A phenylalanine at the end of a helix stands out in the largely hydrophobic binding site on PKS13, a polyketide synthase from Mycobacteriales.

Target sequence: MPPRDAAERLTFATWAIVTGKSPGGIFNELPQLDADTAAKLAQRLSERAEGTITAEDVTSAPNIEALATTVREFLEAGELDGFVRTLRKAESDDQVPVYVFHAAGGSTVVYEPLLNRLPASTPMIGLERVEGTIEERAAVYVPKLLELNGDKPFILAGWSLGGALSYACAIGLKEAGADVRFVGLIDCVRPGVPIDTSTEGTRARWDRYAKFAEKTFNVQIPEIPYEELEKLDDAGQVEFVLNAVKDSGVQIPGGIIEHQRTSYLDQRALDVAEIKNYDGHVTLYMADRYHDDAITFEPAYATRQPDGGWGEYVSDLEVVNIGGEHIQAIDEPYIAKVGAHMSQAINQIQANQGK

Starting minibinder sequence: SEFEEFEKLFEKITDEQFFFILLFLLLFFAPSDDGGLLRRLKREFRRAKEEDGDDDDDDEDNRRALLYAIHLFFERFLDDDGRFRRRRR

Computed backbone of the complex, before any changes:
């Protein structure tokens, strides 16, 4: 069996280089190494994996697959550093990376199809979730982006919430004097009508949630405690629900609890975001519509403006219609049109660097 | 047994707690871009109704079936080492 992933390829190749012999396959029994060879191999693996792999790790592994498990732990830890994820490393310091921002309830791993449609060596860095309003999150991201990018131009993009985050970061970066050359909004579309944030709007929203549940499962929902919910902000409303779930005794995996909490709060942050003016070029890649469930939960998304609601804030706006629904925009076949269009901008920006 | 554990849970859950458990699950499923969990919950709900053997669509039978589906749904995730993650497709 040949190596199946980066960890197995690195381990397999490093073994062959240090010992002078191929392991043959990832499940082949490894020969015993003398102490000097084991130490050399551990050192080379540690250097390449950017971690501590000991001679004992080497000598105790029965095959490449087992040794690669230790290597994989370091490679995957090196992929994510706080909220910064490296989706593709730069091959040289003068390459301009693409910065992508997470969507509601997701990680930046969703951008792998986009990356496959960009120029082959394009570096990509993902910005993972932080807490707060769109503006508060941008205030956390901008200093890190300045540190990472040095004096290079910025290329920013995002799907859904990630679009709003990229836009807010573009504003902060320009205020800091950075050179922002591309801001790509992948079906980040403003509500067709204003979202009602009043007490009445909050009660209506929770009523829509209850009606959806009743229709979906044919159950009767008890009286909603509107007076308790309307006193709370979005985070407080989630905590109110989570406390009721916890007190019930139902066992819910912690990963699901966090996913539901963050998914809801991310969507709410996007729904109620205050959009500021931006003095720069923005590209909106726009699908035809939202999916039906999103519209049921928030009817303000049932319609959309031809400019996605961005034209009043951005004087230099380009709209690229990609077809399909919101939830499909980051997937094939729709991502191919996004990638082709974005590749033209990337090539132009890189050409300016070459001169 | 799973059924004995379910009966203890069902007897303890208030109507308000039931509502919030349901809404908590739906808040992720409906507004998010991951419909796969909602489809799985709907399948477990149908199975739980069939095991109950009741042809009536009355509220109590549907609530029992739904709580049983939720109970089984999360036991499957716990057995899978909690590797539930949001995935495209």

That residue, the target's F217, met the binder's L22, L26, L41, F45 and L66. At each step, paired substitutions were made in the binder and compared with the reference, the best design so far, which was kept unless stated otherwise. Residues named as contacts belong to the target. All structures and effects described here came from computational prediction and assessment of the interface, not from measurement.

## Step 1: L23M and F28Q

The binder's L23, in helix 2, lay against W206 and Y209, and F28, in the following loop, against H259 and Q260. With L23M and F28Q, computed binding held level. The pose shifted, but methionine kept both aromatic partners and glutamine hydrogen-bonded to H259, perhaps compensating for the lost ring.

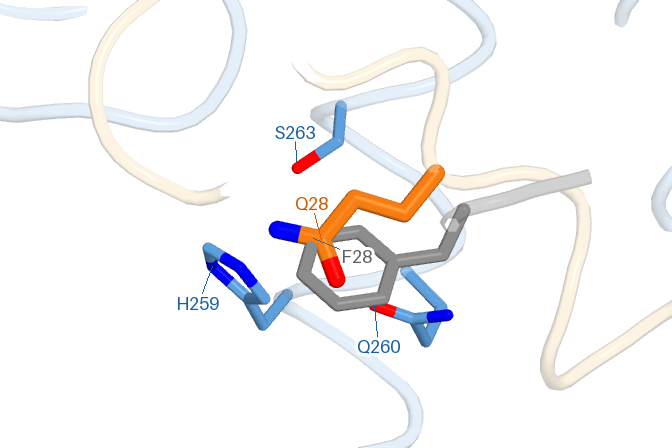
F28Q near H259, Q260 and S263, with the old side chain gray, the new one orange and target residues blue. In every panel, a dashed line is a polar contact in that particular model; some don't hold up in repeat predictions, and the text doesn't count them.

## Step 2: L23R and R88V

L23R replaced the same leucine, while R88V removed a terminal arginine that touched V110 and I330 and formed a salt bridge with D331. Computed binding went down sharply, and no reliable pose emerged. Burying a charge against W206 and Y209 may have been costly, although the substitutions were not separated.

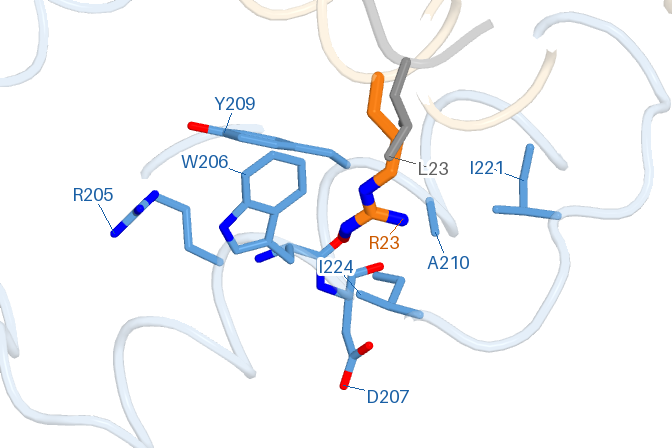
L23R near W206, Y209 and A210.

## Step 3: L27Q and F28L

L27Q altered a loop leucine resting on Y209 and Y264, and F28L the ring beside H259 and Q260. Computed binding barely moved. Glutamine kept the leucine's partners and L28 met Q260 and Y264, suggesting a tolerant loop, though the binder's F24 and L25 lost their backbone hydrogen bonds to Q260.

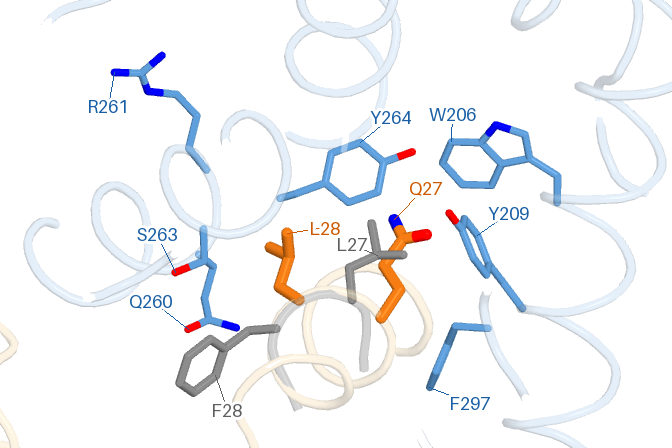
L27Q and F28L near Y209, Q260 and Y264.

## Step 4: L22P and N62S

L22 touched A213 and F217, while N62, in helix 4, hydrogen-bonded to the backbone of N218. After L22P and N62S, computed binding went down, leaving the pose uncertain. Proline may have distorted helix 2, and serine may have been too short to reach N218.

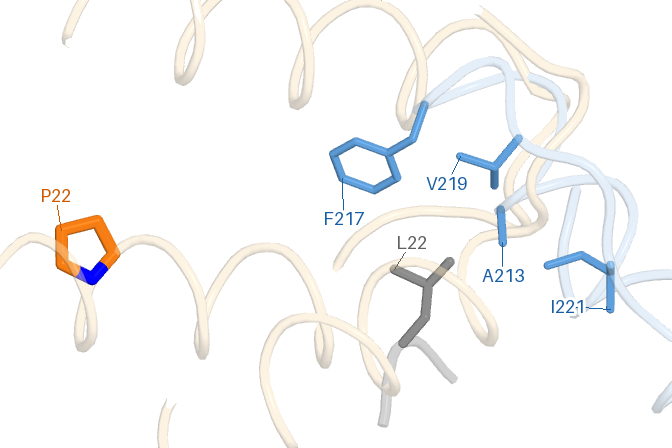
L22P near A213 and F217, with the variant laid onto the earlier pose.

## Step 5: L27Q and R88F

L27Q again replaced the leucine on Y209 and Y264, now with R88F removing the salt bridge to D331. Computed binding went up greatly, and this design became the reference. In a shifted pose, Q27 hydrogen-bonded to H259 and Q260, F88 found no stable partner, and the binder's F20 gained W206. Releasing the tail may have let glutamine reach polar partners, since L27Q had brought no gain alongside F28L.

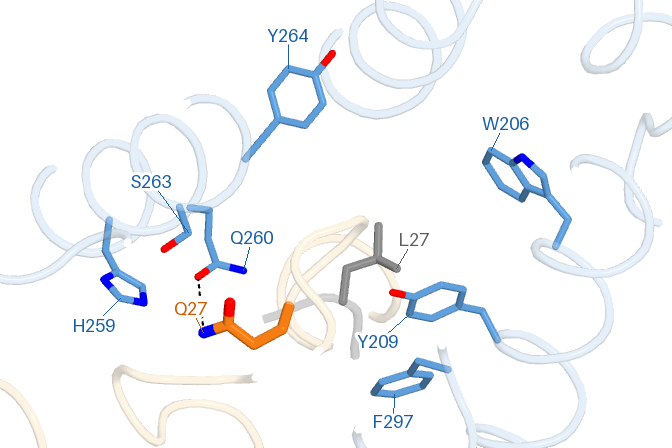
L27Q near Y209, H259, Q260 and Y264.

## Step 6: L26M and D59K

L26M changed a helix 2 residue lying on F212 and F217, and D59K a helix 4 residue that grazed N218 and Q220. Computed binding went up, so both were carried forward. Methionine additionally reached Y209, A213 and F297, while lysine formed a salt bridge with E214 and touched N218 and V219. Flexible packing, complementary charge or both could explain the gain.

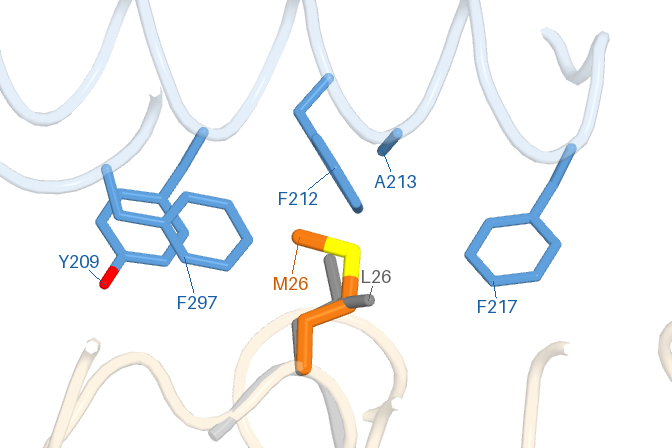
L26M among Y209, F212, F217 and F297.

## Step 7: P31D and D33P

In the loop after helix 2, P31 rested on F297, E298 and Y301, and D33 brushed H291 and I327. P31D and D33P sent computed binding far down. D31 hydrogen-bonded to A104, S160 and H326, and P33 met V110, W159, I330 and D331. However, the pose shifted and the binder's F28 lost Y209 and V241, so the new bonds apparently did not repay the disrupted packing.

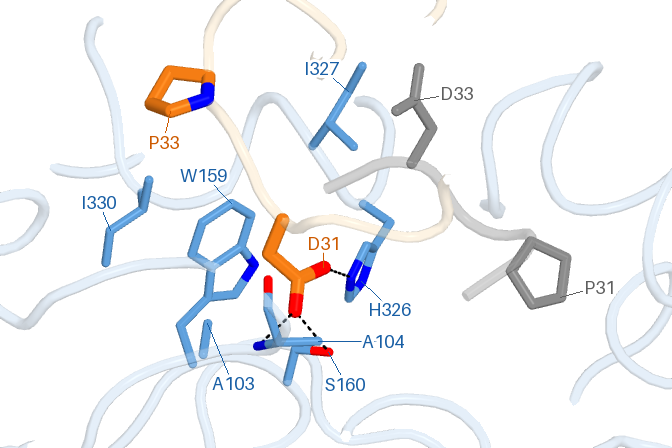
P31D and D33P near A104, S160, H326 and I330, with the old binder laid onto the new pose.

## Step 8: L22A and F24W

L22A trimmed a contact with F217, and F24W enlarged a ring enclosed by L242, V245, I252, I257 and Q260. Computed binding went down steeply, with no dependable pose. Alanine could have left a gap, and tryptophan could have overfilled the pocket.

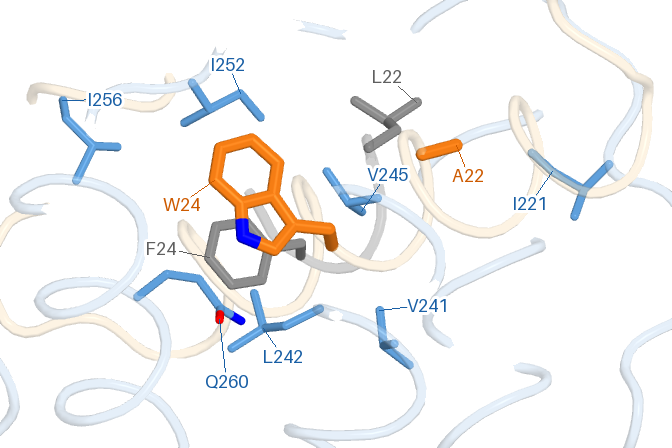
L22A and F24W near I221, L242, V245 and I252.

## Step 9: F28I and D57Q

F28 now lay against R205, W206, Y209 and V241, and the backbone of the loop residue D57 hydrogen-bonded to N218. F28I and D57Q left computed binding essentially unchanged. Isoleucine retained W206 and Y209 and added F297, while Q57 made no lasting contact. Neither original side chain seemed essential.

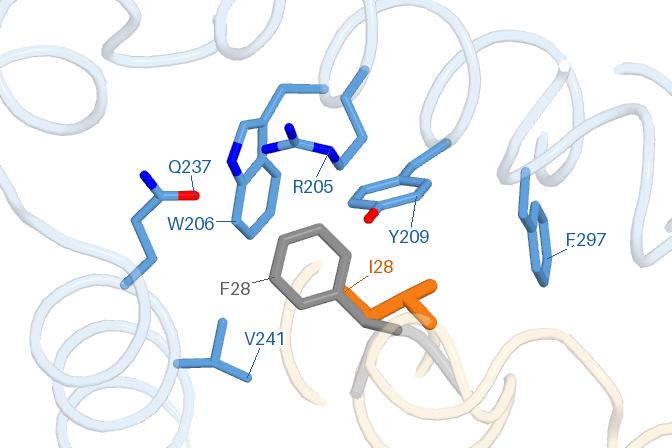
F28I near W206, Y209 and F297.

## Step 10: F28W and L66K

F28W enlarged that same ring, and L66K changed a helix 4 leucine touching F217. A large drop in computed binding followed, and the binder could not be placed confidently. Crowding near W206 or a charge in the hydrophobic cluster around F217 might have been responsible.

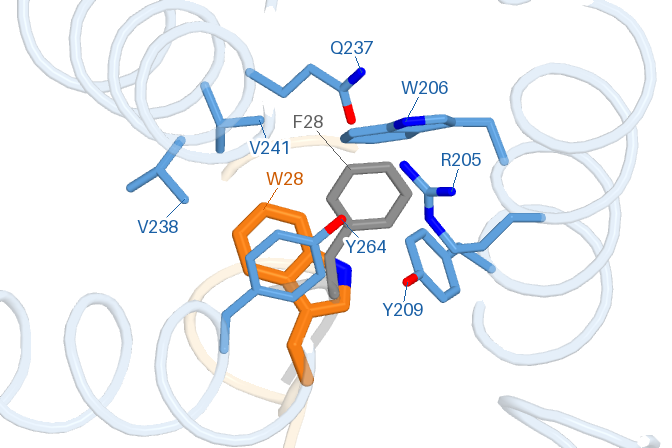
F28W near W206, Y209 and V241.

## Step 11: P31I and L78F

P31I replaced the proline on F297, E298 and Y301, and L78F a loop leucine on P253. Computed binding went down. I31 touched only A294, and F78 moved to I256. As in step 7, losing proline's shape and aromatic partners was a plausible cause.

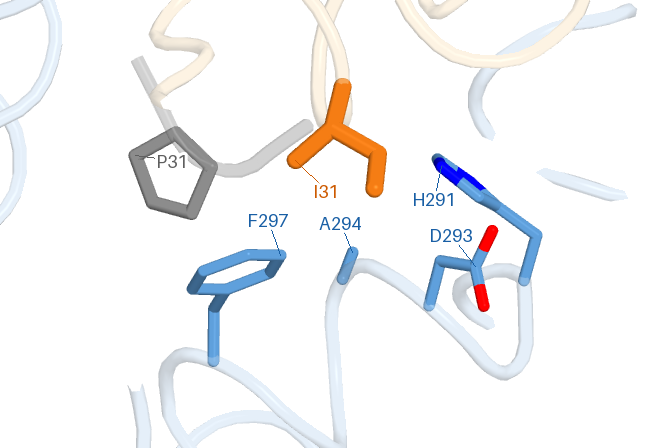
P31I near A294 and F297, with the old binder laid onto the new pose.

## Step 12: F19W and L22Y

F19W and L22Y enlarged two helix 2 residues, the first touching A210, I221, P222 and I224, the second F217. Computed binding went down heavily. W19 exchanged A210 for P225, Y22 left F217 for A213 and I221, and the binder's F20 lost W206. The added bulk probably displaced the helix.

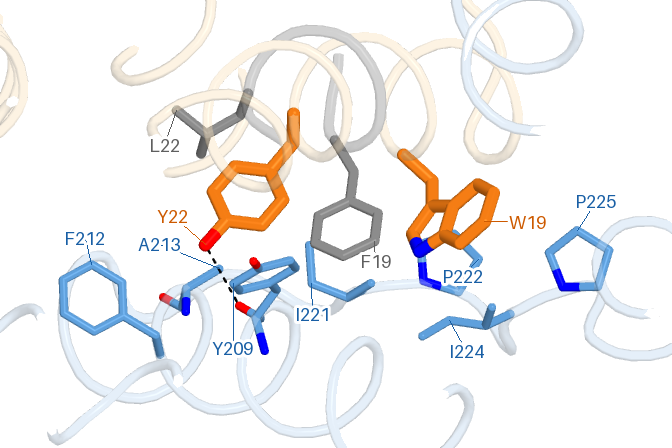
F19W and L22Y near A213, I221, P222 and P225.

## Step 13: F19I and L38F

F19I shrank that phenylalanine, while L38F enlarged a helix 3 leucine lying on F212 and F297. Here computed binding went down markedly. The pose shifted, I19 lacked the A210 contact, and F38 met F212, T216 and F217. Both replacements of F19 thus lost A210, suggesting a close fit for phenylalanine, though neither was tested alone.

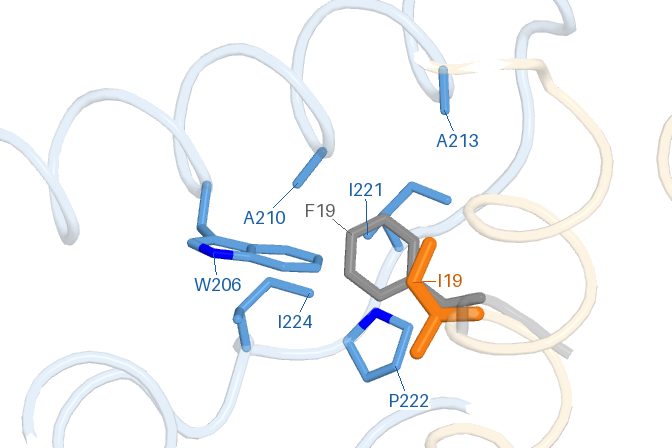
F19I near A210, I221 and I224.

## Step 14: E16R and F24Y

E16R reversed a charge beside P222, and F24Y added a hydroxyl in the pocket formed by L242, V245, I252, I257 and Q260. The pair drove computed binding far down. R16 touched P222 and P225, while Y24 hydrogen-bonded to the I257 backbone but lost V245 and I252. The pose shifted and the binder's F20 and F28 lost hydrophobic contacts, which either substitution might have caused.

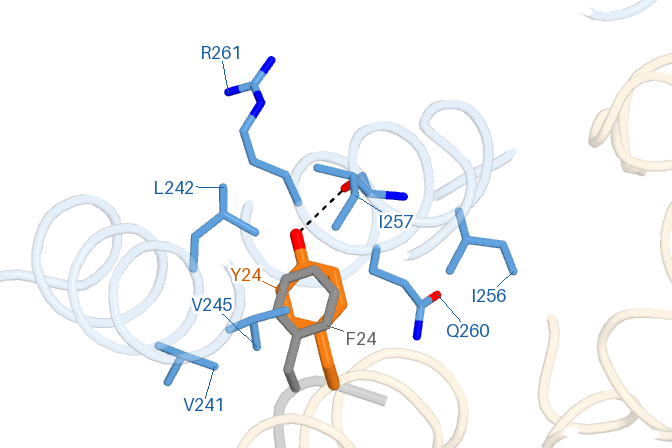
F24Y near L242, V245, I257 and Q260.

## Step 15: F24H and R63L

F24H placed histidine in that pocket, and R63L replaced a helix 4 arginine that scarcely reached V219. Computed binding went down a long way, without a trustworthy pose. A smaller, more polar ring probably suited the aliphatic walls poorly, though R63L may have contributed.

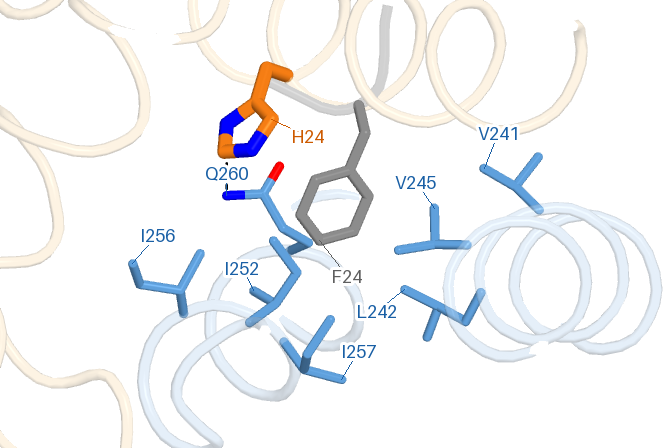
F24H near L242, V245 and I252.

## Step 16: F24Y and L38A

F24Y changed the pocket ring again, this time with L38A shortening the leucine on F212 and F297. Computed binding went up, making this the reference. Y24 kept L242, V245, I252 and Q260, A38 had no consistent contact, and the binder's F19 gained W206 and Y209. The contrast with step 14 suggested that tyrosine's effect depended on its partner substitution; alanine may have given helix 2 room to settle.

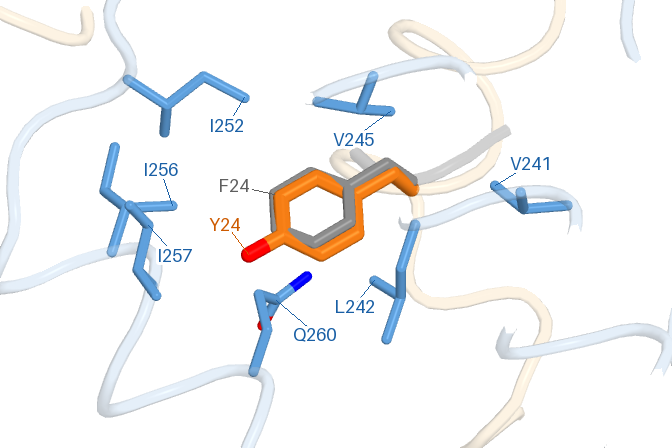
F24Y near L242, V245, I252 and Q260.

## The resulting interface

The best design carried F24Y, L26M, L27Q, L38A, D59K and R88F. Its modelled interface was confident, and its computed binding far exceeded that of the start.

Final sequence: SEFEEFEKLFEKITDEQFFFILLYLMQFFAPSDDGGLARRLKREFRRAKEEDGDDDDDKEDNRRALLYAIHLFFERFLDDDGRFRRRFR

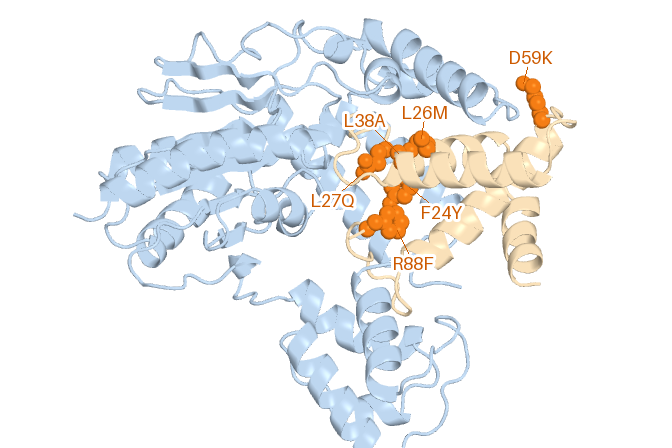
The whole final complex, with the target pale blue, the binder pale orange and side chains that differ from the start as orange spheres.

Because substitutions came in pairs, individual preferences remained inferences. The predictions favored a hydrophobic core on the binder: F19, F20 and L23 against the target's W206 and its neighbors, phenylalanine or tyrosine at 24 in the pocket lined by L242, V245 and I252, and L22, M26 and L66 around F217. Along the rim, they favored the binder's Q27 hydrogen-bonding near H259, K59 opposite E214, and P31 against F297 and Y301. Binder position 28 tolerated several medium-sized side chains, 38 could be small, and the salt bridge from 88 was dispensable.

The predictions disfavored designs with tryptophan at binder positions 19, 24 or 28, histidine at 24, positive charge at 16, 23 or 66, or replacements of F19, L22 or P31. New hydrogen bonds did not rescue designs whose hydrophobic packing had been disturbed.